# A nanobody meets a thioredoxin

How does a protein grip a surface where greasy side chains sit among charges and exposed backbone? Covering the greasy parts pays, but every polar group pulled out of water needs a new partner. That is the problem posed by our target, a thiol-disulfide isomerase/thioredoxin from Hymenobacter.

Here is the target: MPVTKATDADFQQLLQDNEKVVVKYYADWCGNCRLFSPKFKRLAEAHEGIAFLDVNAETSPEARKLASVTNLPFFAVFRNGELVETVAASKEEAVASLISRLN

And here is our starting nanobody: EVQLVESGGGVVQPGGSLRLSCAASGFTDSHHPMAWYRQAAGIERELIASIYIFGRTKYVDSVKGRFTISRDNSENTMYLQMNSLRAEDTGLYYCARFNSVTQEYSYWGQGTLVTVSS

Computed backbone of the complex, before any changes:
């Protein structure tokens, strides 16, 4: 599955349209976020049936507030439009563990 | 070399106020959480207030409404405004900076002493 860019304009709709959603929060100044991008793409390719979203936390404050973002990169998993769990992490293993909470 | 230096501690009567400062220098990255911890005699250091990269703050219940954490990113300085001080607020106050490599607060100052006594 391709990673979809989301903003405050469509974030809520994407949460409603997809049973399982994983969100990566980033900012343009965040080097670790950029380094994580290929890892996030690999995770998206490995998980059919899950929507993977990229959200710029600076320009989408409402989407950021829904997950209570503390640091970047930041990840949140939603099921049926409701927040399940979050992690602030740079390691792929931590994000894979987070995604497993959607099982 | 990286450094955190606290200042502003002192002796104050119950009900008084103090403003602590934490100056950060030598860090090459600019966007990171920071926090204040305190340590009373005979107990372990406790987190009392945090400020996150987009300005969100958190406080332990014992200081909510009395203490305010804030930050001036242009000067790399964090503050703790402490109002309505009580005797149980006496202790050594440390500023801490989040380390994104270890995913924990691992940079610390040496602390500034606050004594609240009648």
């Amino acid at each position: 599955m391709p990673v979809t860019k989301a903003t405050d304009a469509d974030f809520q709709q994407l949460l409603q349209d997809n049973e399982k959603v994983v969100v990566k929060y980033y900012a343009d100044w965040c080097g670790n976020c950029r380094l994580f991008s290929p890892k996030f793409k690999r995770l998206a390719e490995a998980h059919e049936g899950i929507a993977f979203l990229d959200v710029n936390a600076e320009t989408s404050p409402e989407a950021r507030k829904l997950a209570s973002v503390t640091n970047l990169p930041f990840f949140a998993v939603f099921r049926n439009g409701e927040l399940v769990e979050t992690v602030a992490a740079s390691k792929e293993e931590a994000v894979a563990s987070l995604i497993s909470r959607l099982n | 070399e990286v450094q955190l230096v606290e200042s502003g501690g002192g002796v104050v009567q119950p009900g008084g106020s103090l403003r602590l400062s934490c100056a950060a220098s030598g860090f090459t990255d600019s966007h990171h959480p920071m926090a204040w911890y305190r340590q009373a005699a005979g107990i372990e250091r406790e987190l009392i207030a945090s400020i996150y990269i987009f300005g969100r703050t958190k406080y332990v219940d014992s200081v909510k409404g009395r203490f305010t954490i804030s930050r001036d990113n242009s000067e790399n300085t964090m503050y703790l405004q402490m109002n309505s001080l009580r005797a149980e607020d006496t202790g050594l106050y440390y500023c801490a900076r989040f380390n994104s490599v270890t995913q924990e607060y691992s940079y610390w100052g040496q602390g500034t002493l606050v004594t609240v006594s009648s």

Every structure and binding effect you will meet is computed, not measured. Numbering runs sequentially along each chain, without an antibody scheme. Each round edits the incumbent, our best binder so far, and edits carry forward only when the variant replaces it.

## CDR2 and its neighbors

Round 1 is Pro33Glu+Arg56Asp. Pro33, in CDR1, rests against target Asn71, while Arg56, in CDR2, grazes target Ser68 and Thr70. The variant's predicted engagement with the target intensifies greatly, and it becomes the incumbent. Glu33 hydrogen-bonds to target Asn71, and Asp56 forms a salt bridge with target Arg64 and touches Lys65 beside it. Binder Phe54 loses target Val69. An acid plausibly suits that basic patch better than arginine does, but we cannot divide the credit between the edits.

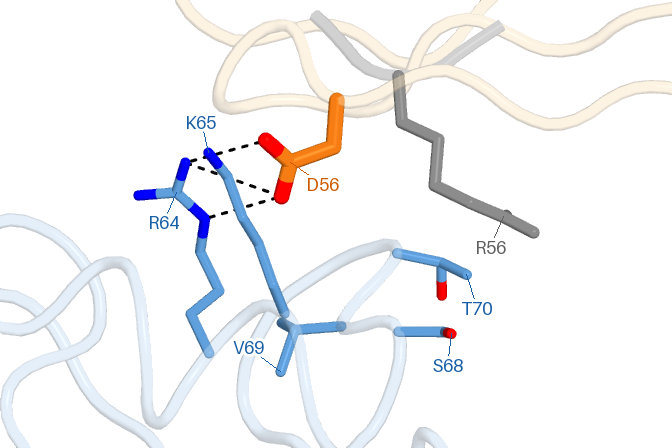
Arg56Asp, with the old side chain gray, the new one orange, and target residues including Arg64 and Lys65 blue. The close-ups each come from a single predicted structure, whose polar contacts are dashed; the text goes by what most predictions agree on, which may be fewer bonds.

Round 2 is Tyr52Gln, at a CDR2 residue lying against target Thr70. Set against the incumbent, the predicted advantage goes heavily to the incumbent. The variant has no reliable modelled placement, so we can only suspect that flexible glutamine cannot replace the ring's flat face.

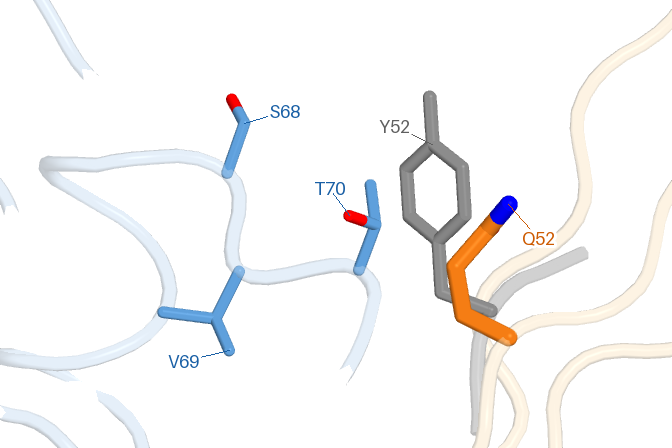
Tyr52Gln beside target Ser68, Val69 and Thr70.

Round 3 is Phe54Ile. This CDR2 ring sits among target Trp29, Ala57, Glu58, Arg64 and Leu72. Owing to the edit, the complex is predicted to weaken sharply, and its geometry becomes uncertain. Isoleucine is also hydrophobic, so size and shape probably matter here.

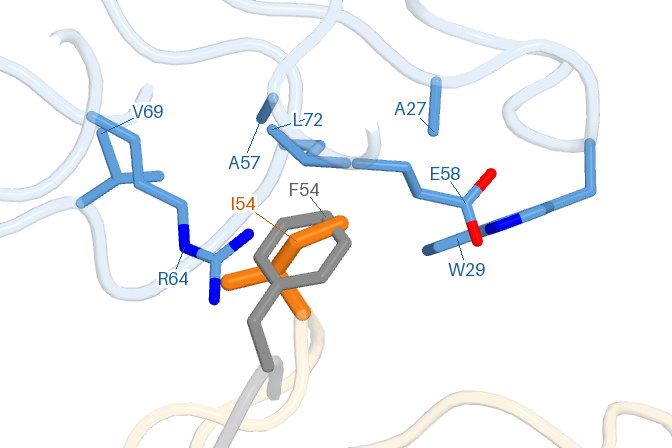
Phe54Ile among target Trp29, Ala57, Glu58, Arg64 and Leu72.

Round 4 is Ile53Val, next door. Ile53 touches target Asn71 and Leu72 and shares a backbone hydrogen bond with target Thr70. Predicted engagement rises steeply, and we have a new incumbent. The binder shifts: Val53 keeps those interactions and adds packing against target Trp29 and Thr70. Binder Glu33 now leans on target Thr70 and Asn71, trading its earlier Asn71 hydrogen bond for one involving backbone, while binder Asp56 loses its salt bridge. Removing a carbon may let the loop seat more snugly.

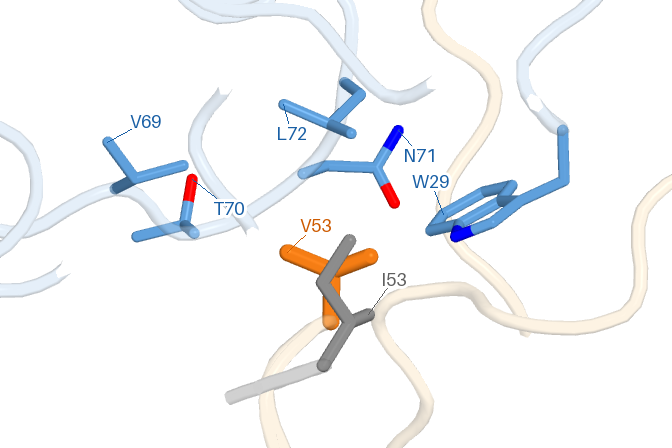
Ile53Val with target Trp29, Thr70, Asn71 and Leu72.

Round 5 is His31Ile+Phe98Asp. His31, in CDR1, meets target Trp29; Phe98, in CDR3, meets target Asn71 and Ala88. In predicted binding, the incumbent wins by a wide margin. No dependable arrangement emerges. Losing either ring, or burying a charge, could be responsible.

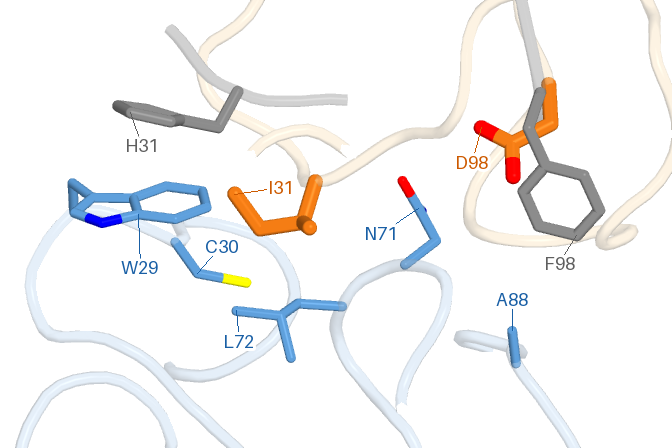
His31Ile+Phe98Asp laid onto the earlier design's pose, near target Trp29, Asn71 and Ala88.

Round 6 is Glu33Ile+Phe54Asp. Glu33 lies against target Thr70 and Asn71, and Phe54 occupies its pocket, which again includes target Val69. With these edits, the modelled complex weakens drastically and cannot be placed with confidence. Aspartate near target Glu58 and Leu72 looks unfavorable, though the other edit may contribute.

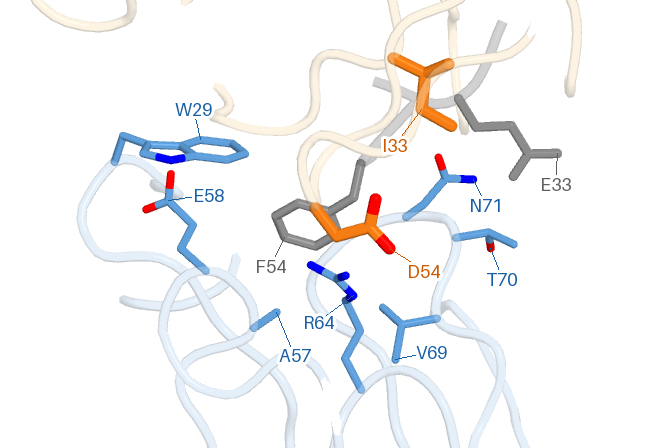
Glu33Ile+Phe54Asp with target Trp29, Glu58, Arg64, Thr70 and Asn71.

## CDR3 and the loop around target Ser90

Round 7 is Val101Trp, at a CDR3 residue touching target Lys91. The variant's expected engagement intensifies, and it takes over as incumbent. Trp101 keeps that contact and reaches target Asn32 and Ser90. The broad indole probably covers surface that valine cannot reach.

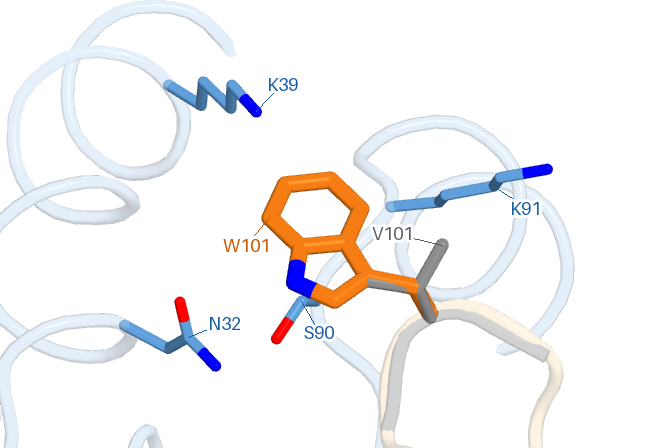
Val101Trp beside target Asn32, Lys39, Ser90 and Lys91.

Round 8 is Trp101Asp+Gln103Val. Trp101 spans the patch we just saw, and Gln103, also in CDR3, touches target Ala89. Variant versus incumbent: the predicted advantage is the incumbent's. Val103 keeps the Ala89 contact. Asp101 hydrogen-bonds to target Ser90 and touches target Lys91, but no longer reaches target Asn32. Lost aromatic coverage is a plausible cause, although the edits are not separated.

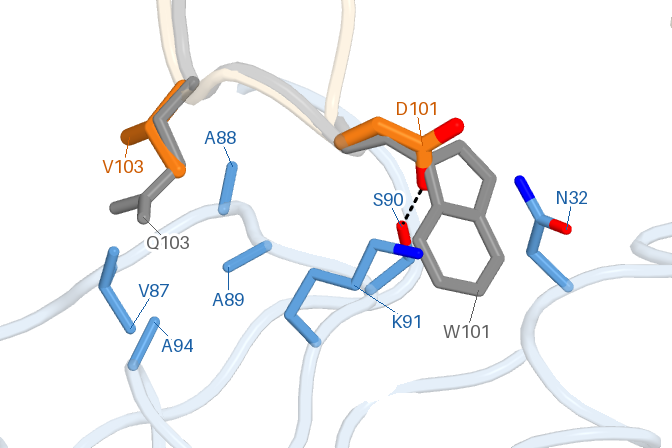
Trp101Asp+Gln103Val with target Asn32, Ala89, Ser90 and Lys91.

## Around target Thr70 and Asn71

Round 9 is Asp29Ser+Tyr52Asp. Asp29, in CDR1, hydrogen-bonds to the backbone of target Gly31, and Tyr52 covers target Thr70. Predicted engagement fades severely. Ser29 finds no lasting partner, while Asp52 still touches Thr70. Binder Val53 loses packing against target Thr70 and Leu72, although the Asp56 salt bridge returns. The missing hydrogen bond, the missing ring, or both may explain the drop.

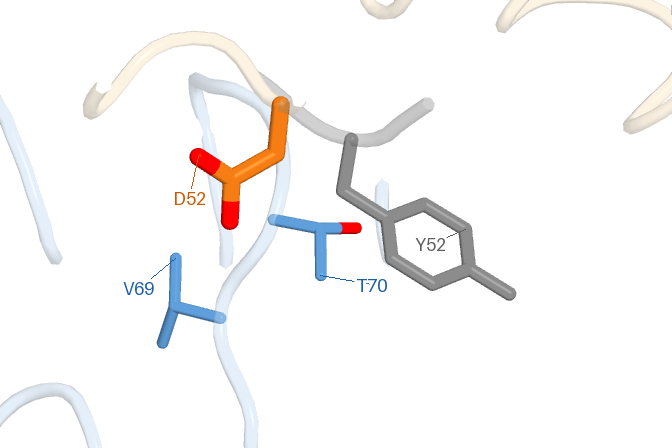
Tyr52Asp beside target Val69 and Thr70.

Round 10 is Glu33Ser+Ser100Arg. Glu33 contacts target Thr70 and Asn71. Ser100, in CDR3, rests on target Ala89 and hydrogen-bonds to target Ser90, including backbone to backbone. Owing to this pair, the complex is expected to weaken greatly. The binder moves, and Ser33 hydrogen-bonds to target Asn71 and the Thr70 backbone, but Arg100 holds nothing steadily, and binder Val53 and Phe54 lose packing. Arginine may simply be too long for serine's place.

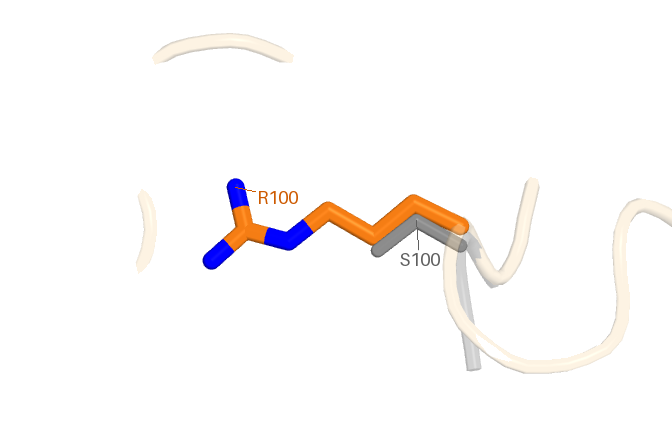
Ser100Arg, with the old binder laid onto the new pose and no target residue near enough to draw.

Round 11 is Val53His. The valine nestles among target Trp29, Thr70, Asn71 and Leu72. The computed comparison strongly favors the incumbent. Yet His53 keeps the backbone bond and adds hydrogen bonds to target Asn71 and the Leu72 backbone. Meanwhile, binder Phe98 loses target Asn71 and Ala88. The new bonds may not repay the cost of shedding water and disturbing that packing.

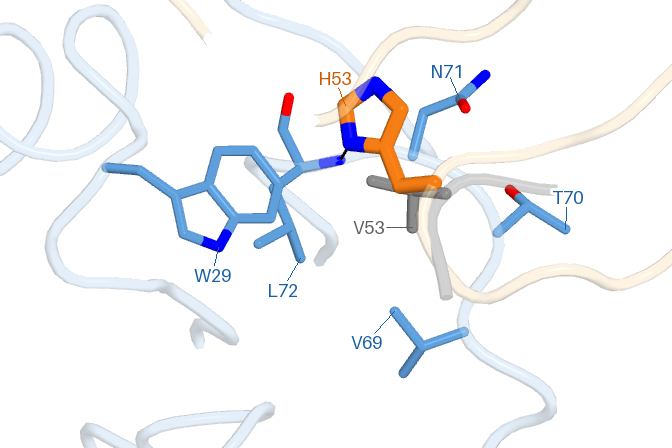
Val53His among target Trp29, Thr70, Asn71 and Leu72.

Round 12 is Glu33Asp+Tyr52Leu. Both old residues touch target Thr70, and Glu33 also engages target Asn71. The variant's predicted engagement falls steeply, leaving no trustworthy structure to inspect. The shorter acid or the loss of the aromatic face could be to blame.

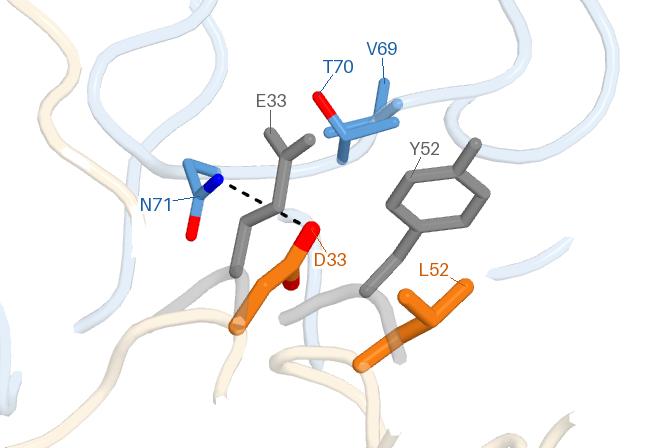
Glu33Asp+Tyr52Leu near target Val69, Thr70 and Asn71.

Round 13 is His32Tyr, at a CDR1 residue that only brushes target Asn71. With this edit, the modelled complex holds about as before, so the incumbent stays. Tyr32 lies against target Trp29, Asn71 and Leu72, but binder Glu33 loses target Thr70 and binder Phe54 loses target Trp29. Gains and losses seem to cancel.

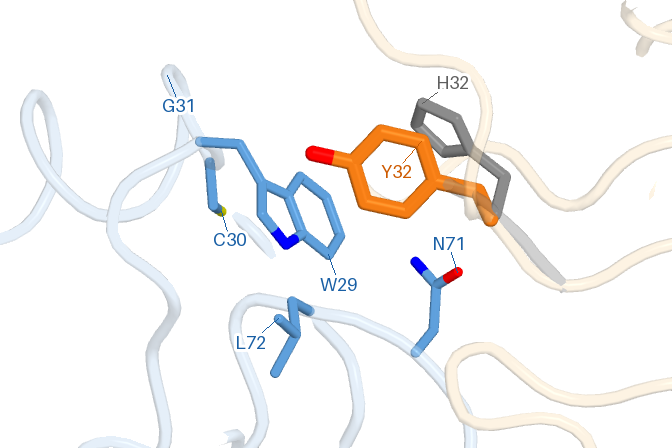
His32Tyr beside target Trp29, Asn71 and Leu72.

Round 14 is His32Asn+Val53Tyr. His32 skims target Asn71, while Val53 sits between target Trp29 and the Thr70 loop. Compared for predicted binding, the incumbent is far ahead. Asn32 moves against target Trp29, Asn71 and Leu72, bonding to the leucine's backbone. Tyr53 hydrogen-bonds to target Glu58 but gives up the backbone bond to target Thr70. Like histidine, tyrosine may be too bulky at 53, though it is not tested alone.

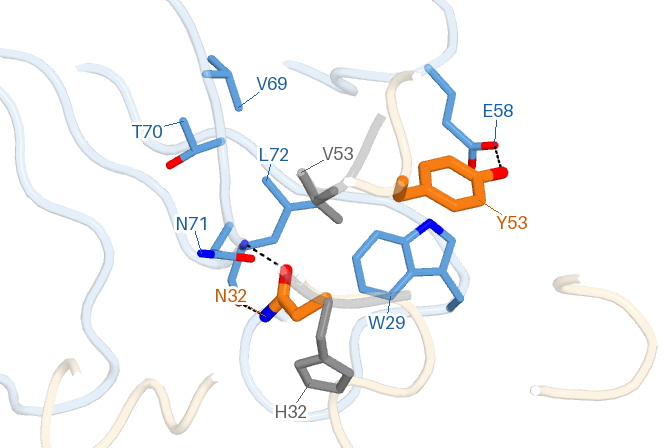
His32Asn+Val53Tyr with target Trp29, Glu58, Thr70, Asn71 and Leu72.

## Between target Asn71 and Ala88

Round 15 is Phe98Leu. This CDR3 ring bridges target Asn71 and Ala88. Expected engagement fades sharply. Leu98 reaches only Asn71, and binder Glu33 loses its packing, although it and binder Gln103 gain hydrogen bonds to Asn71 and the Asp56 salt bridge returns. Leucine apparently lacks the span for this gap.

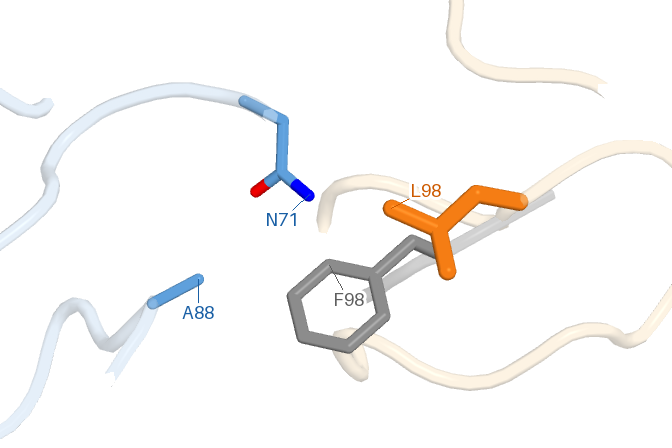
Phe98Leu with target Asn71 and Ala88.

Round 16 is Phe54Ile+Ser100Thr. Phe54 fills its pocket beside target Trp29, and Ser100 holds target Ala89 and Ser90. Owing to these edits, the complex is predicted to weaken greatly. Ile54 loses target Glu58, Val69 and Leu72. Thr100 keeps serine's hydrogen bonds and touches target Asn71 and Ala88, which binder Phe98 loses. An underfilled pocket would fit round 3, but threonine may also crowd Phe98.

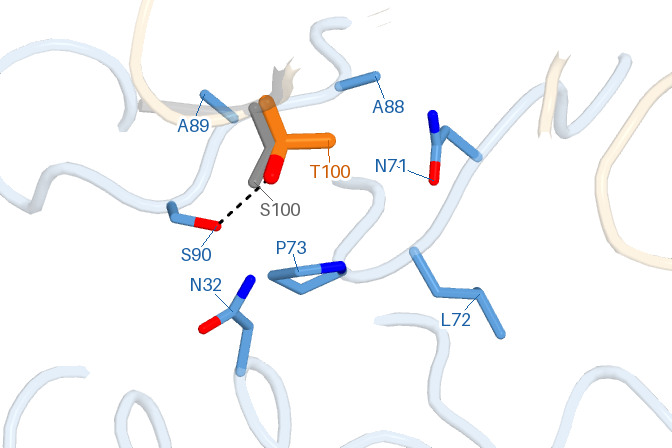
Ser100Thr among target Asn71, Ala88, Ala89 and Ser90.

## The whole interface

The best design carries Pro33Glu+Ile53Val+Arg56Asp+Val101Trp, and its predicted binding is far better than that of the start.

Its sequence is: EVQLVESGGGVVQPGGSLRLSCAASGFTDSHHEMAWYRQAAGIERELIASIYVFGDTKYVDSVKGRFTISRDNSENTMYLQMNSLRAEDTGLYYCARFNSWTQEYSYWGQGTLVTVSS

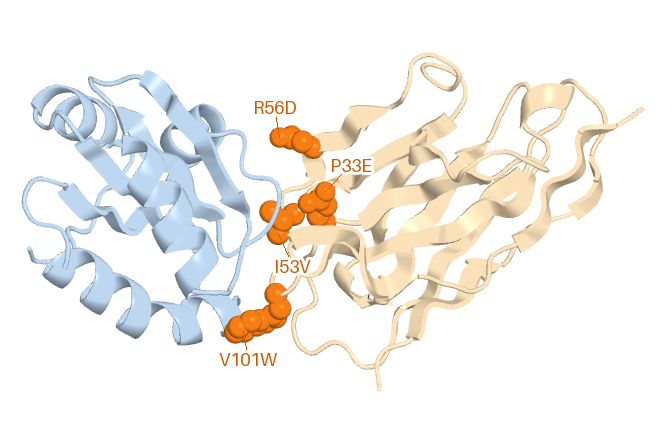
The final complex, with the target pale blue, the binder pale orange, and side chains that differ from the start as orange spheres.

So what does this target want? In the binder's CDR2, the predictions favor a small hydrophobic valine at 53, its backbone bonded to target Thr70, between aromatic Tyr52 and Phe54. In CDR3, they favor Phe98 across target Asn71 and Ala88, and a broad tryptophan at 101.

The case for a small serine at binder position 100, histidine at 31, and acids at 29, 33 and 56 is softer, because those positions change only in paired edits. Binder position 32 tolerates tyrosine without predicted gain.

The predictions argue against replacing the aromatic rings at 52, 54 and 98 with smaller side chains, and against adding bulk at 53. And be wary of judging by polar contacts alone: the Asp56 salt bridge appears in several much poorer variants and is absent from the best. Here, the models appear to reward close fit above extra hydrogen bonds.